A binder for this site has to cover an exposed hydrophobic helix and meet the edge of a β-sheet while accommodating the acidic and basic side chains around both. The target is a carboxypeptidase regulatory-like domain-containing protein from Cellulomonas, possibly a single domain of it, and the binder is a 94-residue miniprotein. All structures and effects described here are computed, and none has been confirmed by experiment.

Target sequence: MNEWPDVLDERILAGLRAGFDETDPPPPVLDQLVVLALGASQLDAEVARLVEDATVAPGARASSRVRTLRFEAEALTVLLSVAEGPSGARRVDGWLLPGRAAEVELQLPEGALVVGADASGRFVLEEVPAGAVRLVVRTPDGVVVTSAVEL

Starting binder: SFRILLRLVRIGLMVFREYRRKSRDSGEDFSERIESGNLTIDVEREGNTITITVTYDDEDEEVTITFIFTESEDGRWAVDVEYDDDDEFDEFFQ

Here is the predicted structure of the unmutated complex.
């Protein structure tokens, strides 16, 4: 180990202190993902971690891409099917497994969309903007939050 | 203490950006530790996951925050964050 670890770390720390105070652009999607993920730790909730994220390219020219995400916790699994429409907004079809009625909140960097899952666990969110999201599923038994992901 | 935690979040993000590049260049798993005064940073890659643990040892408290970044096949990332002191965040996110 070098005798210069403090100097290296000080350069890293100085760069980090300067980085977020600079002008202009909206935060990178990564920053938004981290902020949403921090919110999960505040909910006293079980975390459903992303375990599968696969995109099925359609046949060449007629259909939107379909992306399937699966989040797993002990209490339940959350499945999403995400399709991009012509405008760029996403339609999100979701399923809770095992099926049950619940409140589903899709959190965005600015605001949230709230829908209900029916008794079979199905929910639909339309016109979801591209970008960072996180789901919060509230049942009488507790709260499950997903990883923050980019749609 | 909330300001310290927000600085730890900034540190985690910048460390991730640096080590994401290292991860793409080498393709191999790794584990590294950076220590500077009261700050300890552990970075570990295992498969498609980069885990960054930032520990700050204050005179009155020790604050640890863990970031888990998971890469999807299309190059997008999922993020989970864990830490020891949930009570301090409740006031921040009200």
């Amino acid at each position: 180990m070098n005798e210069w670890p403090d100097v290296l770390d000080e350069r890293i720390l100085a760069g980090l202190r300067a980085g977020f105070d600079e002008t202009d652009p909206p935060p990178p999607v990564l920053d938004q993902l981290v902020v949403l993920a921090l919110g999960a730790s505040q909910l006293d909730a079980e975390v459903a971690r992303l375990v599968e994220d696969a995109t099925v390219a359609p046949g060449a020219r007629a259909s939107s891409r379909v992306r399937t995400l699966r989040f797993e916790a002990e209490a339940l699994t959350v499945l999403l099917s995400v399709a991009e429409g012509p405008s760029g907004a996403r339609r999100v079809d979701g399923w809770l497994l095992p099926g049950r009625a619940a409140e589903v909140e899709l959190q965005l960097p600015e605001g949230a969309l709230v829908v209900g899952a029916d008794a079979s666990g199905r929910f639909v969110l339309e016109e979801v903007p591209a970008g960072a999201v996180r789901l919060v599923v509230r049942t009488p038994d507790g709260v499950v939050v997903t990883s923050a992901v980019e749609l | 203490s909330f300001r310290i935690l927000l600085r730890l979040v900034r540190i985690g993000l910048m460390v991730f950006r640096e080590y994401r590049r290292k991860s793409r260049d080498s393709g191999e798993d790794f584990s590294e530790r950076i220590e500077s005064g009261n700050l300890t940073i552990d970075v570990e890659r295992e498969g498609n996951t980069i885990t960054i643990t930032v520990t700050y040892d204050d005179e009155d408290e020790e604050v640890t925050i863990t970031f888990i970044f998971t890469e999807s096949e299309d190059g997008r990332w999922a993020v989970d964050v864990e830490y020891d002191d949930d009570d301090e965040f409740d006031e921040f996110f009200q």

Initially, the binder's first helix and fourth strand lie against the target helix bearing Leu30, Val34 and Leu38, and its fifth strand pairs with the target backbone at Ala148. Each design is compared with the template, the best binder up to that point, beginning with the starting sequence.

The first design, V9Y/M14V, alters binder Val9 and Met14, which rest on target Leu38 and Leu16, respectively. The mutations leave the predicted hold on the target looser than the template's. Tyr9 lies on target Val34 instead, Val14 keeps the Leu16 contact, and binder Arg17 loses its salt bridge to target Asp31, although binder Arg21 gains one to Asp24. The bulky ring may displace the helix, but the shorter Val14 could also be responsible.

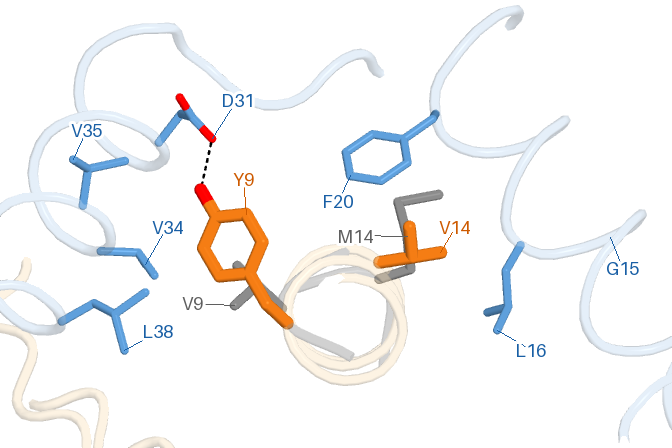
V9Y/M14V near target Leu16, Val34 and Leu38, with old side chains in gray, new ones in orange and target residues in blue. Dashes in these pictures mark polar contacts in a single prediction; the text goes by what most predictions agree on, which may be fewer bonds.

F89Y/F93L changes the binder's second helix, where Phe89 has no stable target contact and Phe93 only grazes target Gln42. With these mutations applied, binding is presumably maintained. The pose shifts, but neither new residue engages the target, suggesting that these positions contribute little.

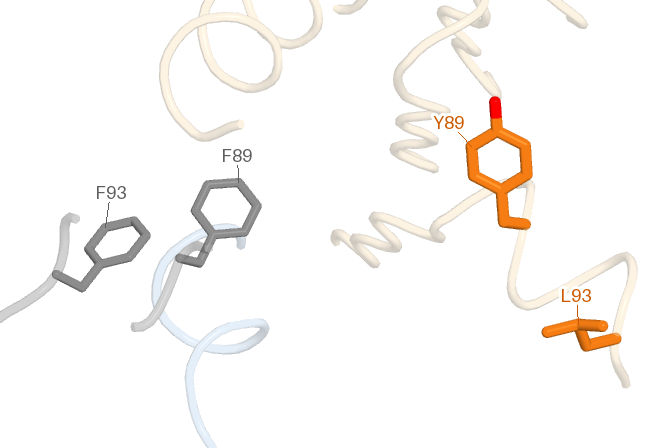
F89Y/F93L, with the template superposed on the new pose and no target residue near enough to draw.

In R10W/V79W, binder Arg10 has no persistent partner, whereas Val79 nestles against target Leu33, Val34 and Ala37 and forms a backbone hydrogen bond with Ala148. Introduced into this binder, the pair is a major predicted setback, and no reliable complex is obtained. An indole at position 79 plausibly overfills the space between target helix and strand, though Trp10 cannot be excluded as a cause.

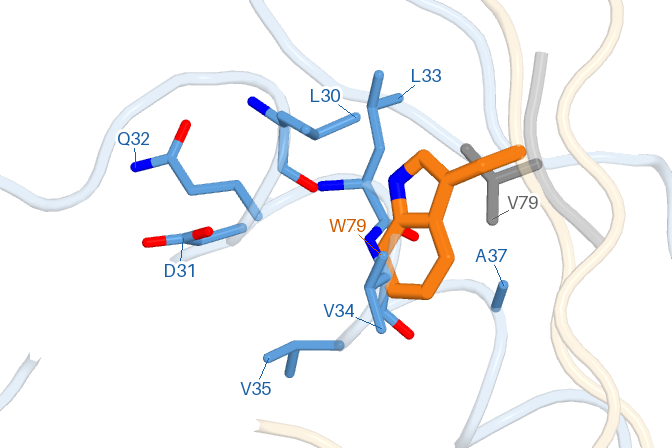
V79W overlaid on the template's pose, beside target Leu33, Val34 and Ala37.

L39Y replaces a leucine in the binder's second strand that makes no lasting target contact. It leaves the modelled hold essentially as it was. Tyr39 also finds no partner, so in this pose the ring and hydroxyl appear to add nothing.

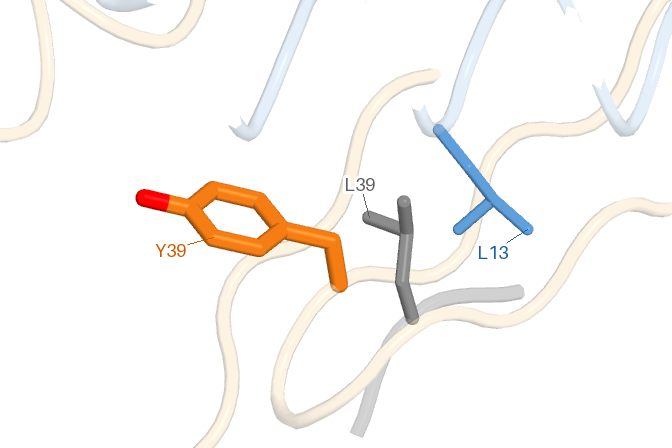
L39Y shown with target Leu13.

S72D/V81T involves binder Ser72, hydrogen-bonded to target Asp53, and Val81, which sits on target Ala37 and Leu38. With both applied, predicted binding is sharply reduced, and the binder cannot be placed with confidence. Asp72 would face another carboxylate, and Thr81 would bring a hydroxyl to a nonpolar surface. Either penalty could account for the loss.

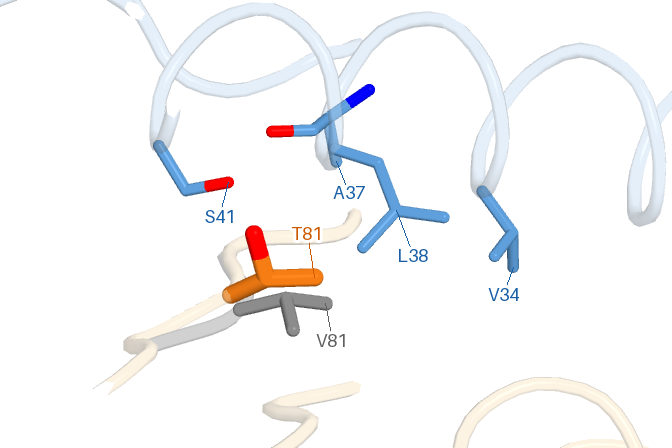
V81T beside target Val34, Ala37, Leu38 and Ser41.

E59P substitutes a binder loop glutamate that has no steady interaction with the target. The proline is computed to be a neutral change for binding. It likewise stays clear of the target, and the loop seems to tolerate the backbone restriction.

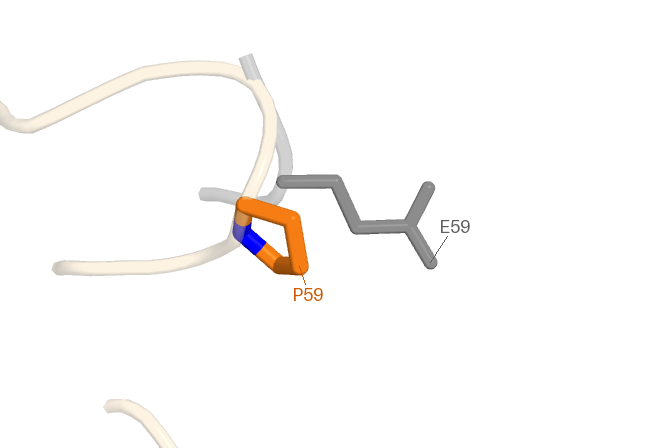
E59P, with the template superposed on the new pose and no target residue within drawing range.

F89T returns to binder Phe89, which lies outside the interface. The mutation leaves the expected grip about the same. Thr89 makes no regular contact either, consistent with the indifference of this position to tyrosine.

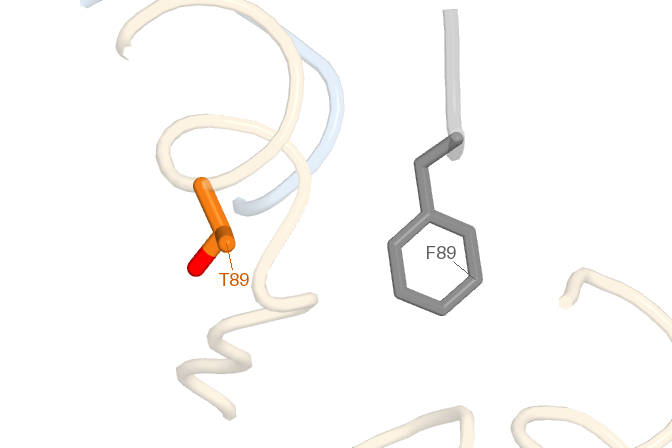
F89T, with the template aligned to the new pose and no target residue close enough to show.

M14L/E82Y changes binder Met14, on target Leu16, and Glu82, salt-bridged to target Arg49. With this pair applied, binding is presumably preserved. Leu14 reaches target Leu13 and Phe20 as well as Leu16, while Tyr82 gives up the salt bridge and merely brushes target Ser41. Broader hydrophobic packing may offset the lost ion pair, or neither may matter much.

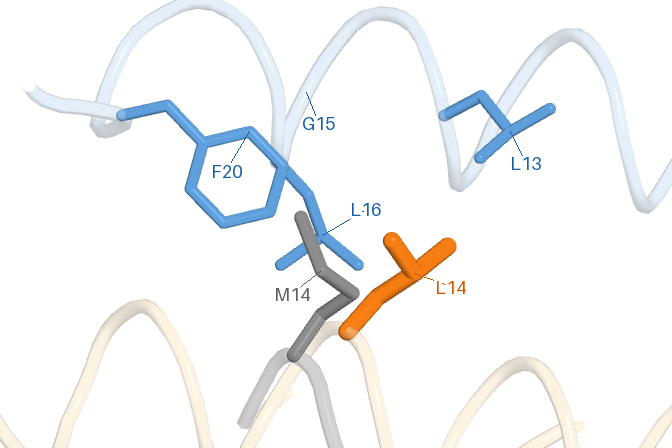
M14L among target Leu13, Leu16 and Phe20.

L13R replaces binder Leu13, which covers target Leu30, Asp31 and Val34. Introduced alone, it is a predicted setback for binding. Arg13 forms a salt bridge with Asp31 and still touches Val34, but both it and binder Phe69 lose contact with Leu30, which binder Trp77 now touches. The ion pair apparently does not repay the cost of putting a charge where leucine fitted a nonpolar patch.

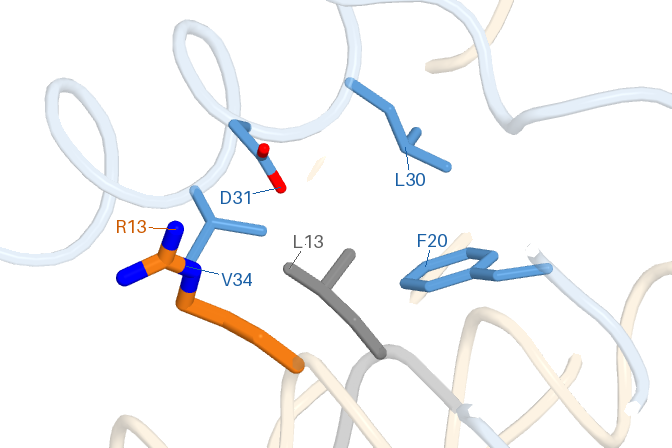
L13R with target Leu30, Asp31 and Val34.

R76E/E82D/Y83P alters the binder's fifth strand. Arg76 lies against target Arg67 and Glu150, close to the like charges of Arg67 and Arg90; Glu82 pairs with target Arg49; and Tyr83 skims target Ser41. The mutations leave the predicted hold far looser, with no dependable pose. Proline may disrupt the strand, Asp82 has less reach, and Glu76 could be repelled by Glu150, but these effects cannot be separated.

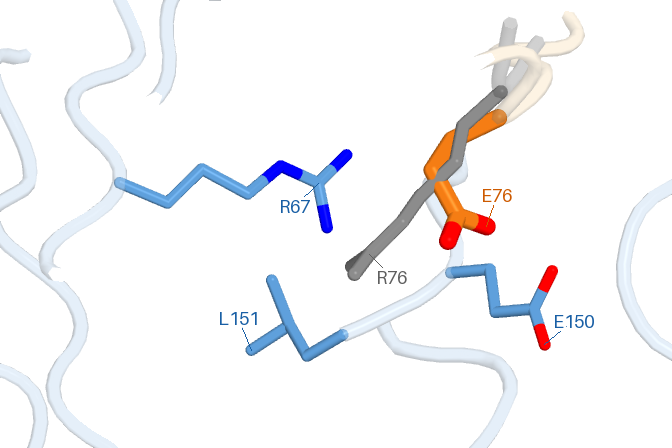
R76E near target Arg67, Glu150 and Leu151.

In S36N/S72N, binder Ser36 touches target Asp9 and Ser72 hydrogen-bonds to target Asp53. With the two asparagines in place, modelled binding is reduced. Asn36 only just reaches target Leu8, whereas Asn72 preserves the hydrogen bond. The lost Asp9 contact may contribute, but the contacts offer no firm explanation.

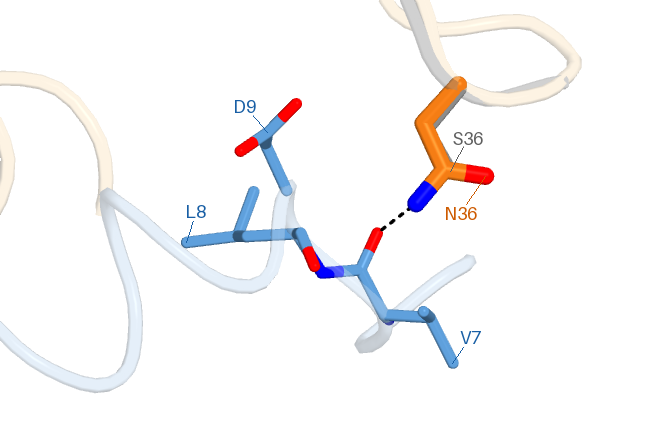
S36N near target Val7, Leu8 and Asp9, with the template superposed on the new pose.

L13I/R76E/D86Q combines changes at binder Leu13, on target Leu30, Asp31 and Val34; Arg76, on target Arg67 and Glu150; and Asp86, which has no fixed partner. The combination is a severe setback for predicted binding and yields no trustworthy complex. Its sharing R76E with another design that lost its pose casts suspicion on Glu76, although β-branched Ile13 may also suit the helix poorly.

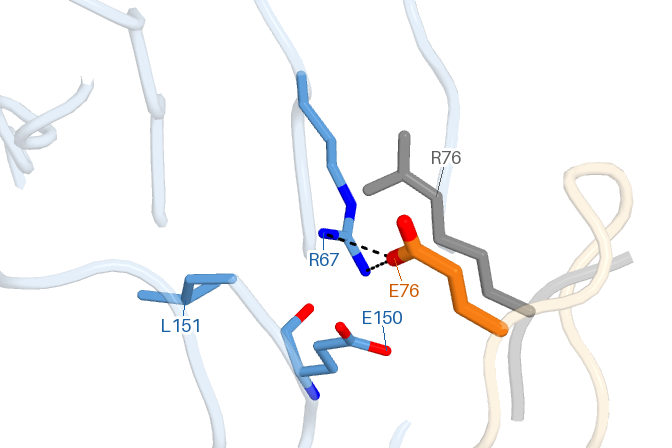
R76E from the L13I/R76E/D86Q design, with target Arg67, Glu150 and Leu151.

I11V shortens binder Ile11, a first-helix residue without sustained target contact. It leaves the computed hold unchanged. Val11 does not engage the target either, so the missing methyl group probably costs little.

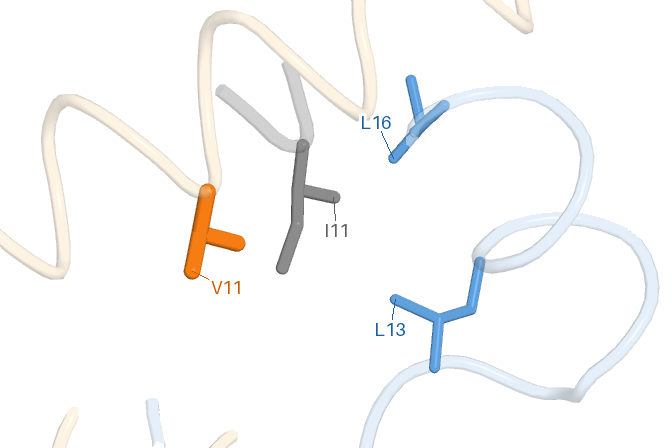
I11V near target Leu13 and Leu16.

S36L/I65W enlarges binder Ser36, next to target Asp9, and Ile65, which scarcely reaches target Leu38. With these mutations applied, binding is presumably enhanced, and this design becomes the template. In a shifted pose, Trp65 lies on target Leu38 and Ser41, and Leu36 on target Arg11. Binder Phe2 gains target Leu38 and Gln42, and binder Leu6 gains Val34. In exchange, binder Met14 and Phe16 leave target Leu16 and Leu30, and binder Arg17 releases Asp31. Fuller burial of the target helix around Leu38 is a likely benefit, though neither mutation is tested alone.

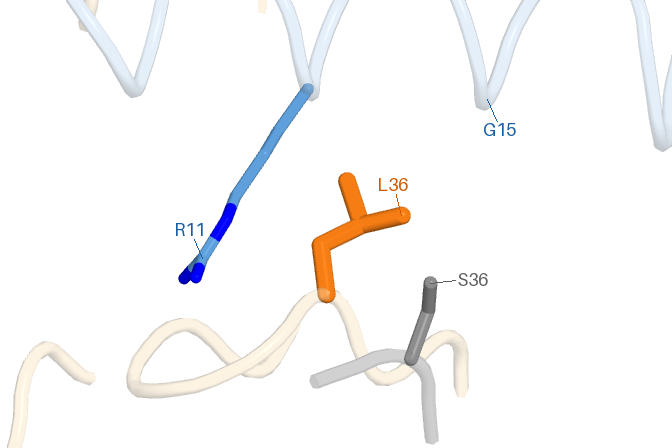
S36L near target Arg11 and Gly15, with the preceding template superposed on the new pose.

L6R/R17W/R76Y acts on this new template. Binder Leu6 contacts target Val34, Val35 and Leu38. Binder Arg17 lies along target Asp24, Pro26 and Pro27, forming a salt bridge with Asp24 and hydrogen bonds to the backbone of Asp24 and Pro25. Binder Arg76 still adjoins target Arg67 and Glu150. Together the mutations are a large predicted improvement, and all are carried forward. The pose shifts again, and Arg6 pairs with target Asp31. Trp17 spreads over target Pro25, Pro26, Pro27 and Leu30 while retaining a hydrogen bond to the Asp24 backbone. Tyr76 keeps the packing of Arg76 without bringing positive charge near target Arg67 and Arg90, and binder Asp74 gains a hydrogen bond to target Thr55. Charge complementarity, aromatic packing on proline rings and relief of repulsion may each contribute.

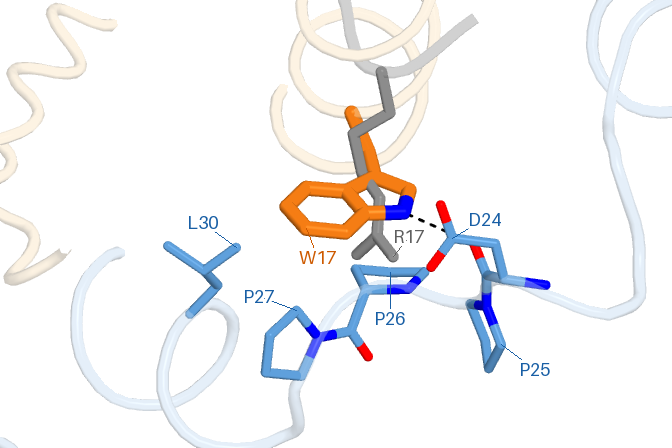
R17W against target Asp24, Pro25, Pro26, Pro27 and Leu30, with the preceding template superposed on the new pose.

V81A trims binder Val81, which contacts target Ala37 and Leu38. It leaves the predicted hold tighter and joins the template. Ala81 touches only Ala37, while binder Arg6 gains packing on target Val35, and binder Arg7 trades a salt bridge with target Asp9 for one with Glu10. A smaller nonpolar side chain may let the binder settle more comfortably now that Trp65 also covers Leu38.

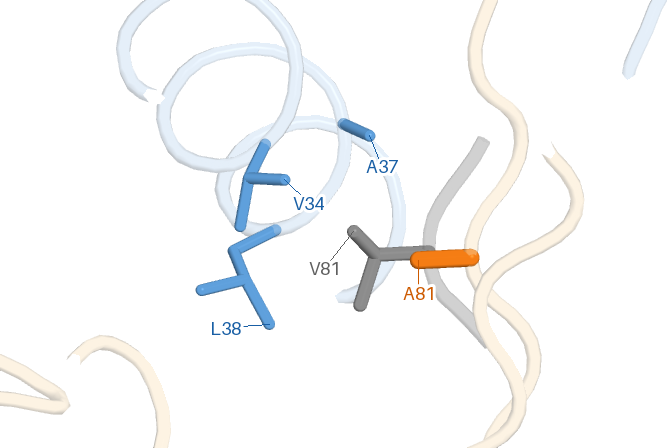
V81A beside target Val34, Ala37 and Leu38.

V9I/L13M modifies binder Val9, now on target Val34, and Leu13, now on target Pro26 and Leu30. With the pair applied, expected binding is greatly reduced. Ile9 adds a contact with target Leu38 and Met13 one with Asp31, but the pose moves, binder Phe2 loses target Leu38 and Gln42, and binder Arg6 loses Val35. The longer side chains may pry the start of the helix away from the target.

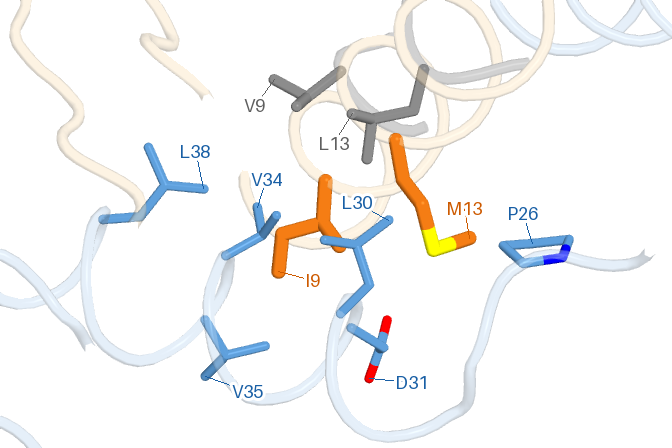
V9I/L13M near target Pro26, Leu30, Asp31, Val34 and Leu38, with the template superposed on the new pose.

V9F/F67I changes binder Val9, on target Val34, and Phe67, on target Val34 and Leu38. Introduced into the template, the pair is a modelled setback. Both new residues touch Val34 and Leu38. Binder Arg6 loses Leu38 while pairing with target Asp31, and binder Val54 and Tyr56 lose target Trp4 and Pro5, although binder Ile4 and Leu8 pick up Trp4. Moving the ring from strand to helix seems to disturb the surrounding packing.

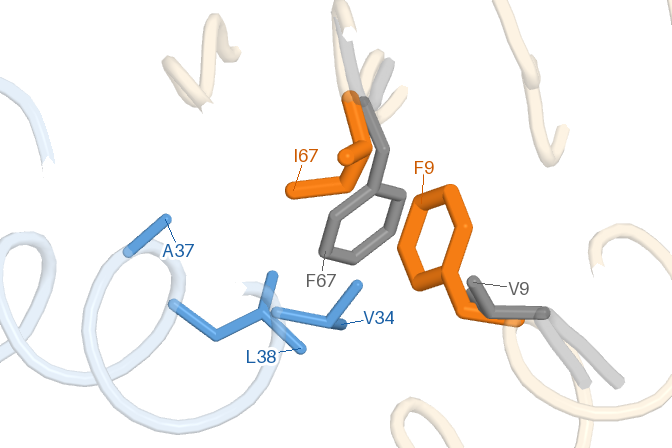
V9F/F67I with target Val34, Ala37 and Leu38.

The best design overall carries L6R/R17W/S36L/I65W/R76Y/V81A. It is predicted to bind far better than the starting binder, through a confidently modelled interface.

Final binder: SFRILRRLVRIGLMVFWEYRRKSRDSGEDFSERIELGNLTIDVEREGNTITITVTYDDEDEEVTWTFIFTESEDGYWAVDAEYDDDDEFDEFFQ

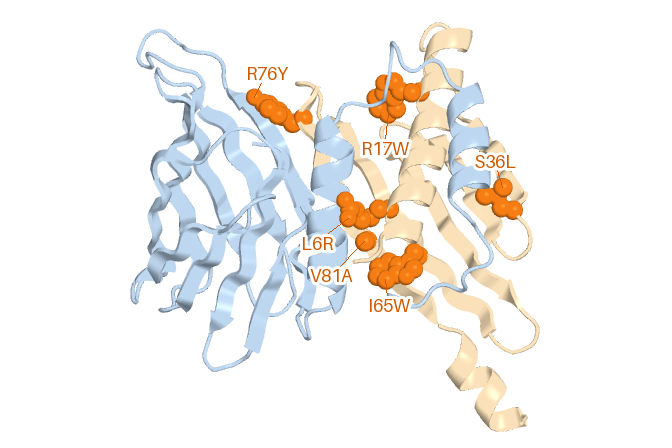
The final complex, with the target in pale blue, the binder in pale orange and side chains that differ from the start as orange spheres.

For this target, the predictions favor close nonpolar packing along the helix from Leu30 to Leu38, supplied by binder Val9, Leu13, Phe67, Phe69, Val79 and Ala81, with large aromatics at either end. Binder Trp17 covers the target's proline-rich loop, while binder Phe2 and Trp65 cover Leu38 and the neighboring N-terminal segment. Binder Trp77 and Val79 pair with the target backbone at Glu150 and Ala148, and uncharged Tyr76 suits the mixed charges beside them. Charged binder residues belong at the rim, where Arg3 and Arg7 meet target Glu10, Arg10 takes over the pairing with Asp31 from Arg6, and Glu82 meets Arg49.

The clearest lessons, from single mutations, are to avoid arginine at binder position 13 and, in the later pose, to keep position 81 small. With less certainty, since each occurs alongside other mutations, the predictions disfavor enlarging binder Val9 or Val79, placing acids at 72 or 76, threonine at 81 and proline in the fifth strand. Added contacts alone do not promise a gain, particularly when the larger side chain unseats its neighbors.